Shaping a nanobody against ribulose-phosphate 3-epimerase

The nanobody covers a patch of Coriobacteriales ribulose-phosphate 3-epimerase where strands, loops and helices meet. The strands offer hydrophobic side chains and lysines, the loops carry prolines and aspartates, and the helices add a tyrosine and more positive charge. Nothing here has been tested at the bench: structures and effects on binding are all a model's predictions.

Target sequence: MKIAPSLMNMGLLHVKDDIKQLDPYTDFYHVDIIDWHYVKNMCLSPQVIKEIRKVTDKPIEAHLYVDNLEEDLIDYCLQCGADIITMPSDIVGRSIHRFSKLIHVRKAKVGVFLNPSQPVSEIQQYSDVLDQLILLSVDPGFTGQDFVQGTFQKIANAKSYREKSSSDYMITVDGGCNQSNFKRLFDAGADALVLGRGLFDRNADLGTAISETYKEFTRLEAAS

Starting nanobody: QVQLVESGGGMVQPGGSLRLSCAASGFSFWWYDMAWVRRAPGKGPEWVSTITSTGRSTYYADSVKGRFTISRDNAKNTLYLQMNSLKPEDTALYYCARVIRTPFDDEGAILDYWGQGTQVTVSS

Here is the predicted structure of the unmutated complex.
Amino acid sequence: MKIAPSLMNMGLLHVKDDIKQLDPYTDFYHVDIIDWHYVKNMCLSPQVIKEIRKVTDKPIEAHLYVDNLEEDLIDYCLQCGADIITMPSDIVGRSIHRFSKLIHVRKAKVGVFLNPSQPVSEIQQYSDVLDQLILLSVDPGFTGQDFVQGTFQKIANAKSYREKSSSDYMITVDGGCNQSNFKRLFDAGADALVLGRGLFDRNADLGTAISETYKEFTRLEAAS
Amino acid sequence: QVQLVESGGGMVQPGGSLRLSCAASGFSFWWYDMAWVRRAPGKGPEWVSTITSTGRSTYYADSVKGRFTISRDNAKNTLYLQMNSLKPEDTALYYCARVIRTPFDDEGAILDYWGQGTQVTVSS
Repeated sequence: MKIAPSLMNMGLLHVKDDIKQLDPYTDFYHVDIIDWHYVKNMCLSPQVIKEIRKVTDKPIEAHLYVDNLEEDLIDYCLQCGADIITMPSDIVGRSIHRFSKLIHVRKAKVGVFLNPSQPVSEIQQYSDVLDQLILLSVDPGFTGQDFVQGTFQKIANAKSYREKSSSDYMITVDGGCNQSNFKRLFDAGADALVLGRGLFDRNADLGTAISETYKEFTRLEAAS
Repeated sequence: QVQLVESGGGMVQPGGSLRLSCAASGFSFWWYDMAWVRRAPGKGPEWVSTITSTGRSTYYADSVKGRFTISRDNAKNTLYLQMNSLKPEDTALYYCARVIRTPFDDEGAILDYWGQGTQVTVSS
């Protein structure tokens, strides 16, 4: 599985140092951008992407918890150096093809996320434009929630539909991923995990935390 | 099915240039780091170059640094190797490979799929 550290779990005064420790084992960075309307939280701005672009060459995902999403915010995230734009599936129903075209013309990747209550069937009419499908395993916008157990079946459903439809989207799980569920997430068919507390609280040394996580994922891949 | 098909090999004089291509299919190419590996006659595989999934970072073996340039076009699912100032010791079968792990701490990259290779021969 790919490793995607969440910037939401980084201390703002320590982001540069955290990235330096994580970068050797990071596959991409996950940046939550929250508008206080989609959920009642306000978090990172696109300017954070611009700043971390100065210290890493790894892919950066702009994960948009944005209710009134328009092309200007998407284009701004891309100008800041985002490589992946992930949009709320319940917001983009009237715009997914238009936004996907904009993103792909900029040589970036298109993602959508599903809330825990949303089924995989919601993406079936546009799965061919998707590069990434994110399955939220917790309700959006806040850290420290318990993992929604129904997520394992949703991962399996997303994998089965990808094969049936000849789609090629990556299956990413976001929320409550840690050592207690890594094997089950892998066995269910997750391709990538967004890691918050399950990475940042794993060890006092972030370099050790991510290297141990990398070795664990390598062992799971070798045994399969 | 994952497929990697190399092309652009051939015979060239010392000091000459070649451009290798690798067509990728059957997987989400943009998610993976990619590598070039070569196998000289009577020798084992030698890592040549790696490019990150976005193309933002490139890495080279000391033997080719400054002469070879790795690049990728994610819109065309294609990996490239521009080889300049070719030497007789560059004679090898060149493989395109997919990277599943890129450890930075001293272990070699883990490569899970390889192409058939394309022959490069440098001789007068």

Numbering is sequential along each chain, with no antibody scheme. Of the binder's three binding loops, CDR1 starts with Trp30 and Trp31 against the strands, CDR2 meets target Asp57, Pro59 and Asp83, and CDR3 reaches target Pro24, Asp27 and Tyr214. Each mutant is made from and compared with the incumbent, the best design so far.

Problem: What do R101Q and D105E do together in CDR3?

Solution: By the model, the mutant is far less likely to bind. Binder Arg101 forms a salt bridge with target Asp27 and rests against target Tyr214, while binder Asp105 only grazes target Tyr25. Glutamine removes the positive charge and glutamate lengthens the acid. The mutant cannot be placed reliably, and neither replacement can be blamed alone.

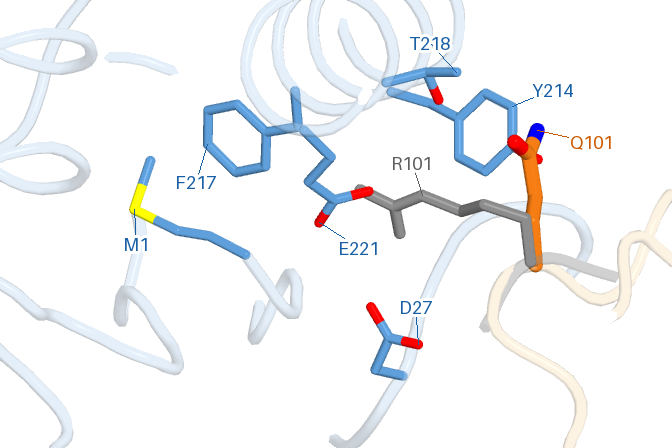
R101Q near target Asp27 and Tyr214, with the old side chain gray, the new one orange and target residues blue. The close-ups each come from a single predicted structure, whose polar contacts are dashed; the text follows the consensus of the predictions, so the two can differ.

Problem: How does W30F in CDR1 fare alongside R101G?

Solution: The model finds binding less likely. Binder Trp30 lies against target Ile84, Lys109 and Asp131. Phenylalanine shrinks that ring, while glycine deletes the side chain that reaches target Asp27. No dependable pose emerges, and the two effects cannot be separated.

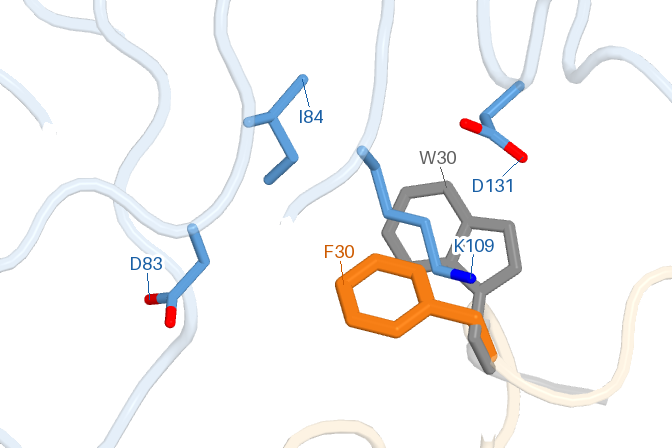
W30F beside target Asp83, Ile84, Lys109 and Asp131.

Problem: What happens with R101Y alone?

Solution: This mutant is less likely to bind, the model says, and its placement is uncertain. Tyrosine could in principle lean on target Tyr214, but it cannot form a salt bridge with target Asp27. Bulk alone seems a poor substitute for arginine's flexible, charged arm.

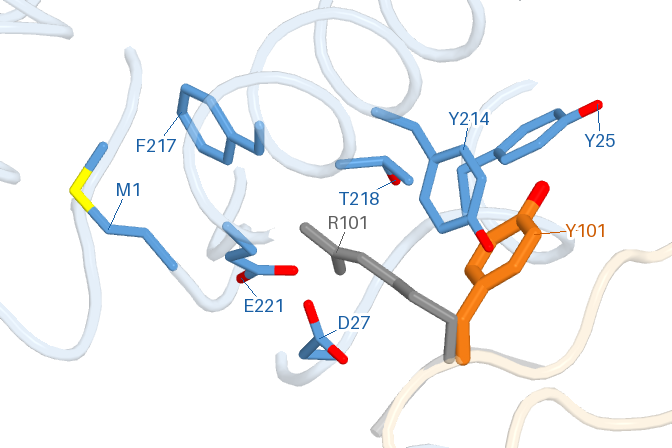
R101Y among target Tyr25, Asp27 and Tyr214.

Problem: What does Y32T do in CDR1?

Solution: The predicted chance of binding is about the same. Binder Tyr32 just brushes target Lys2, and the smaller threonine makes no lasting contact. Binder Trp31 loses its backbone hydrogen bond to that lysine and binder Phe104 leaves target Pro24, apparently at little cost.

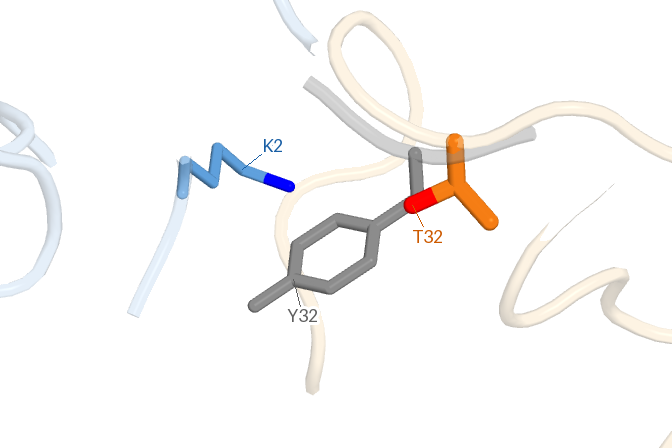
Y32T next to target Lys2.

Problem: And Y32L at the same position?

Solution: The model rates it about as likely to bind, so the starting design remains the incumbent. Leucine finds no steady partner either. The bond from binder Trp31 to target Lys2 goes again, as does the packing of binder Arg56 against target Asp57. With polar and greasy replacements both tolerated, the tyrosine ring probably contributes little.

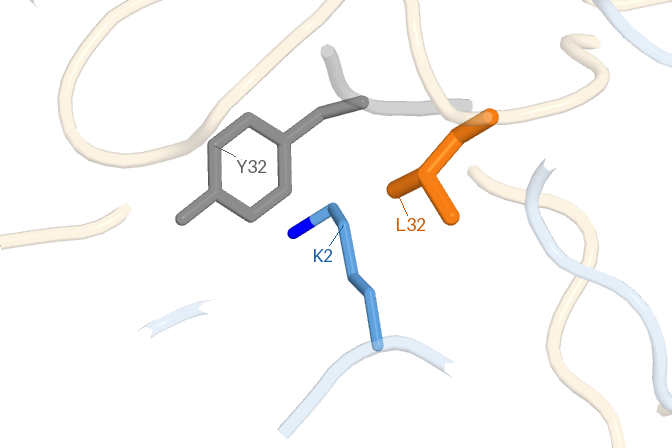
Y32L next to target Lys2.

Problem: What comes of T102S in CDR3?

Solution: Binding becomes more likely in the model, and this mutant is the new incumbent. Threonine skims target Pro24 and Tyr214; serine, a methyl group smaller, skims target Tyr25 and Tyr214. Those light touches do not explain the gain. Elsewhere, binder Thr54 and Arg101 gain hydrogen bonds to the backbones of target Asp57 and Pro24, respectively, although the arginine also nears the like charge of target Lys58. Binder Trp31 loses its bond to target Lys2, and binder Phe104 leaves target Pro24. Perhaps an unbranched residue lets the loop settle differently.

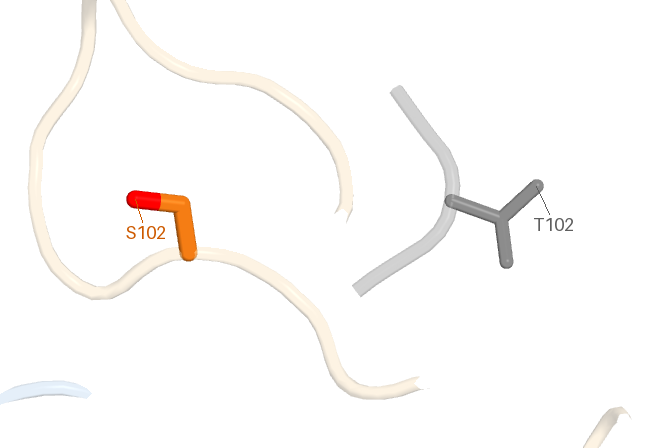
T102S, with no target residue near enough to draw.

Problem: With Ser102 carried forward, what do R101G and P103A do?

Solution: The pair leaves the nanobody far less likely to bind by the model, with no trustworthy pose. In the incumbent, Arg101 engages target Pro24, Tyr25, Asp27 and Tyr214, and binder Pro103 sits against target Thr218. Both replacements remove contact surface and add backbone freedom, which may loosen CDR3.

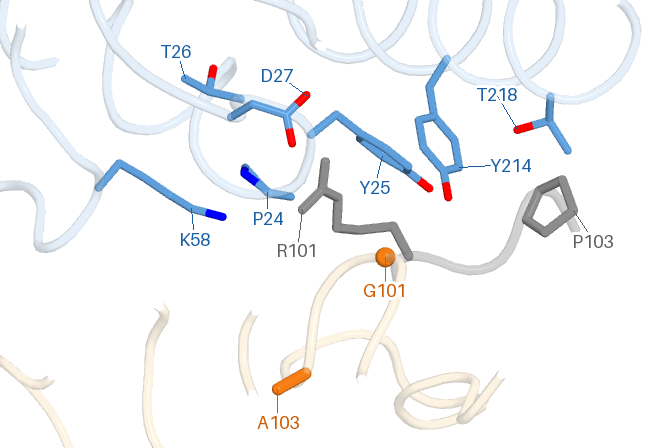
R101G and P103A near target Pro24, Tyr25, Asp27, Tyr214 and Thr218.

Problem: How does D105N in CDR3 compare?

Solution: It is predicted to be less likely to bind. The incumbent's Asp105 forms a salt bridge with target Lys215, whereas asparagine, similar in size but neutral, holds no steady contact. The pose shifts: CDR1 picks up target Asp131 and Asp168, while binder Arg101 loses target Pro24, Tyr25 and Asp27. The charge pair may help keep CDR3 seated.

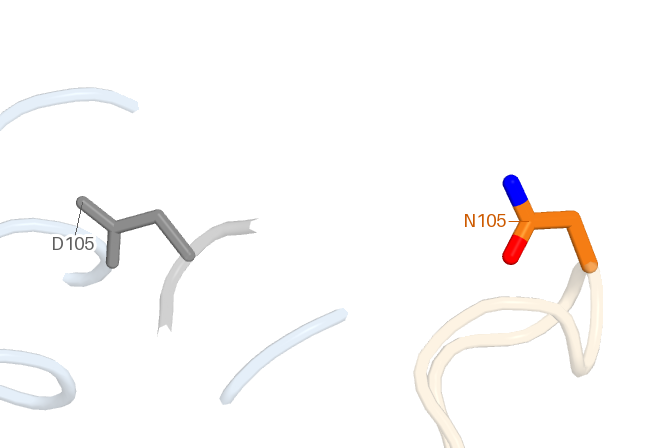
D105N, with no target residue within drawing range.

Problem: What is the effect of R101H?

Solution: The modelled likelihood of binding falls. Of arginine's contacts, the shorter, mostly neutral histidine keeps only the packing against target Tyr214. Binder Thr54 loses its hydrogen bond to target Asp57, and binder Asp105 its salt bridge. New CDR1 contacts with target Lys2, Gln132 and Asp168 do not appear to compensate, suggesting that arginine's reach matters.

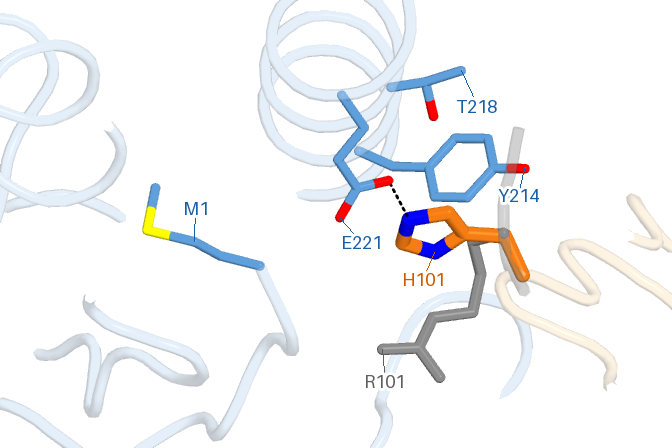
R101H near target Tyr214, Thr218 and Glu221.

Problem: What about S28L in CDR1 with S57Y in CDR2?

Solution: The model judges binding far less likely and offers no reliable pose. Binder Ser28 hardly reaches target Met170, but binder Ser57 donates a hydrogen bond to target Asp57. Both replacements add bulk, so crowding or loss of that bond could be responsible.

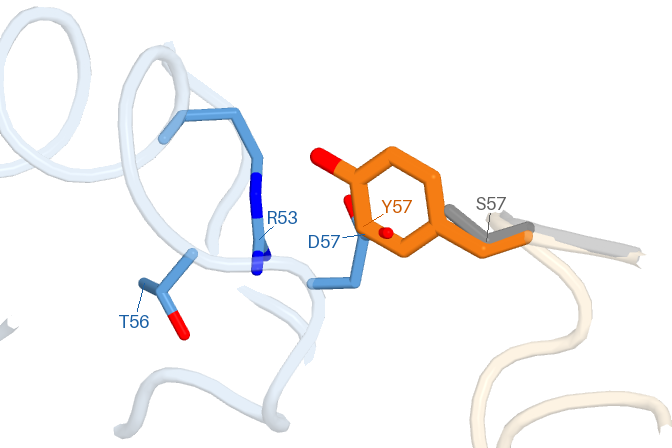
S57Y near target Arg53, Thr56 and Asp57.

Problem: How does W31R in CDR1 turn out?

Solution: It is far less likely to bind, according to the model. Binder Trp31 nestles against target Lys2, Phe28 and Met170. Arginine would put a positive charge beside a lysine on a largely hydrophobic surface. That is a plausible mismatch, though the mutant's pose is too uncertain to confirm it.

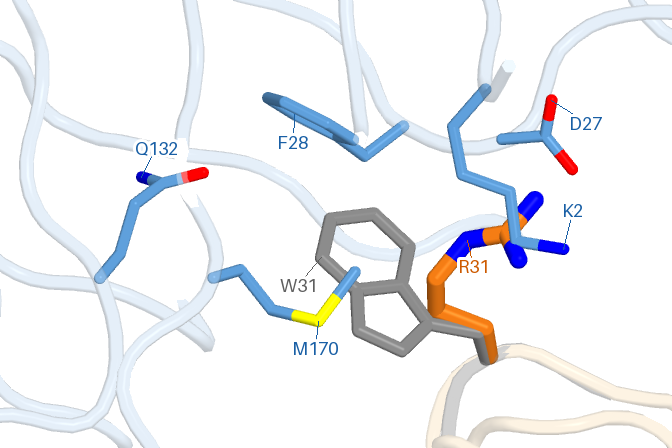
W31R facing target Lys2, Phe28 and Met170.

Problem: What follows from Y32E in CDR1 with R56D in CDR2?

Solution: The computed chance of binding drops sharply, and no clear pose is found. Binder Arg56 forms a salt bridge with target Asp83 and lies along target Asp57 and the like-charged Arg53. An aspartate there would probably be repelled by both acids. Binder Tyr32 makes little contact, but an acid at that position is not tried alone and may share the blame.

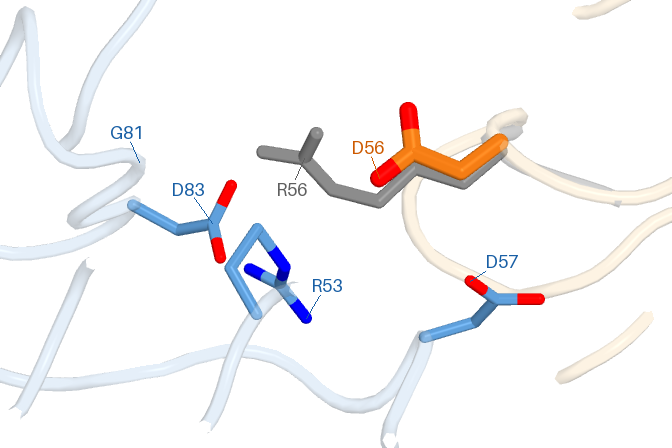
R56D among target Arg53, Asp57, Gly81 and Asp83.

Problem: What if W30F is paired with R101Q?

Solution: By the model, binding is far less likely, and the mutant has no settled placement. The ring against target Ile84 and Lys109 shrinks, while a shorter, neutral glutamine replaces the arginine spanning target Pro24, Tyr25, Asp27 and Tyr214. The loss fits the other mutants at binder position 101, though this pair does not isolate the cause.

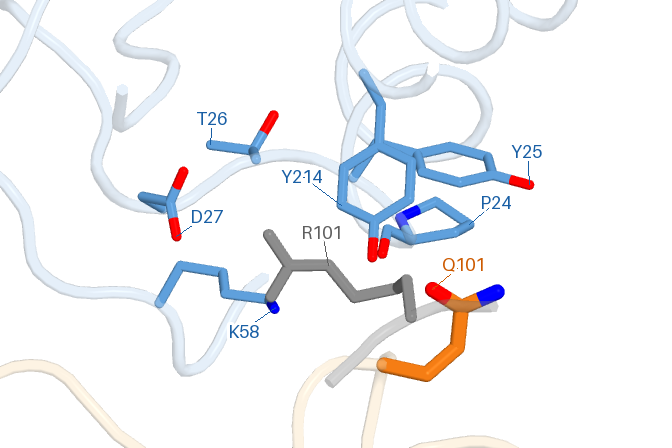
R101Q near target Pro24, Tyr25, Asp27 and Tyr214.

Problem: What if W30F is paired with W31F?

Solution: The mutant is far more likely to bind by the model and becomes the incumbent. Binder Phe30 keeps target Ile84 and Lys109 and adds Pro59 and Asp83. Binder Phe31 keeps target Lys2, Phe28 and Met170 and adds Pro59 and Ile84. The smaller rings seem to fit this surface more closely, with the credit belonging to the pair. Binder Thr52 now touches target Asp57, while binder Arg101 loses both its salt bridge with target Asp27 and its closeness to target Lys58. That bridge alone is therefore unlikely to explain the preference for arginine.

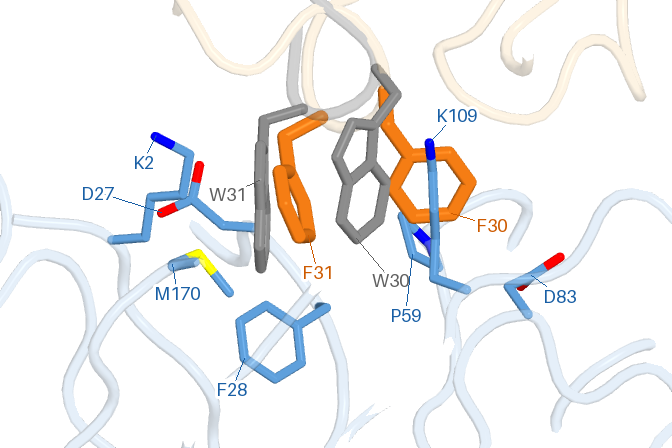
W30F and W31F with target Lys2, Phe28, Pro59, Asp83, Lys109 and Met170.

Problem: What does F104P do in CDR3?

Solution: It makes binding less likely in the model, and the incumbent stays. Binder Phe104 has no steady contact, whereas proline presses against target Pro24 and Tyr25. But the pose moves: CDR1 gains hydrogen bonds to target Lys2, Asp131 and Asp168, while binder Thr52 and Ser57 lose target Asp57 and binder Arg56 stops packing against target Arg53. A stiffer CDR3 may gain its contacts at CDR2's expense.

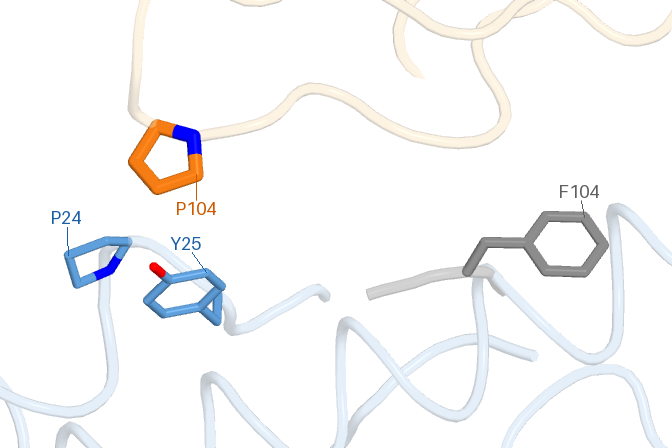
F104P beside target Pro24 and Tyr25.

The best design overall carries W30F, W31F and T102S. The model finds it far more likely to bind than the start, with moderate confidence in its interface.

Final nanobody: QVQLVESGGGMVQPGGSLRLSCAASGFSFFFYDMAWVRRAPGKGPEWVSTITSTGRSTYYADSVKGRFTISRDNAKNTLYLQMNSLKPEDTALYYCARVIRSPFDDEGAILDYWGQGTQVTVSS

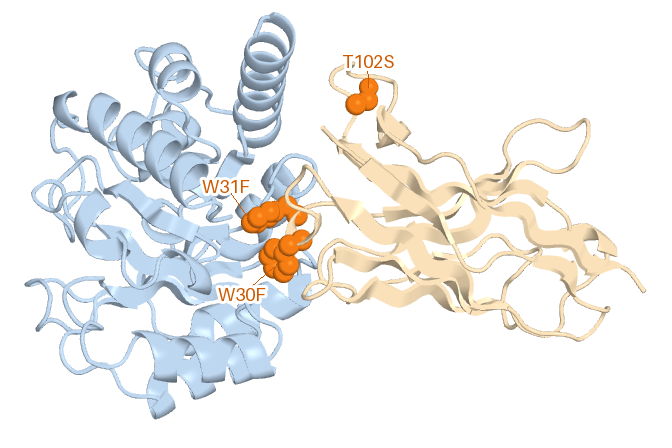
The final complex, with the target pale blue, the binder pale orange and the side chains changed by W30F, W31F and T102S as orange spheres.

The predictions favor a binder with phenylalanines together at positions 30 and 31, covering the hydrophobic surface around target Phe28, Pro59, Ile84 and Met170. In CDR2, the favored design keeps small polar residues at 52, 54 and 57 against target Asp57, and Arg56 paired with target Asp83. In CDR3, it has Arg101 along target Tyr25 and Tyr214, a small serine at 102, Pro103 against target Thr218, and Asp105 paired with target Lys215. Binder position 32 tolerates threonine or leucine in the starting design.

The predictions argue against replacing binder Arg101, putting arginine at 31, neutralizing 105 or placing proline at 104. Acids at 32 and 56, and bulky residues at 28 and 57, are also disfavored, though that evidence comes only from paired replacements.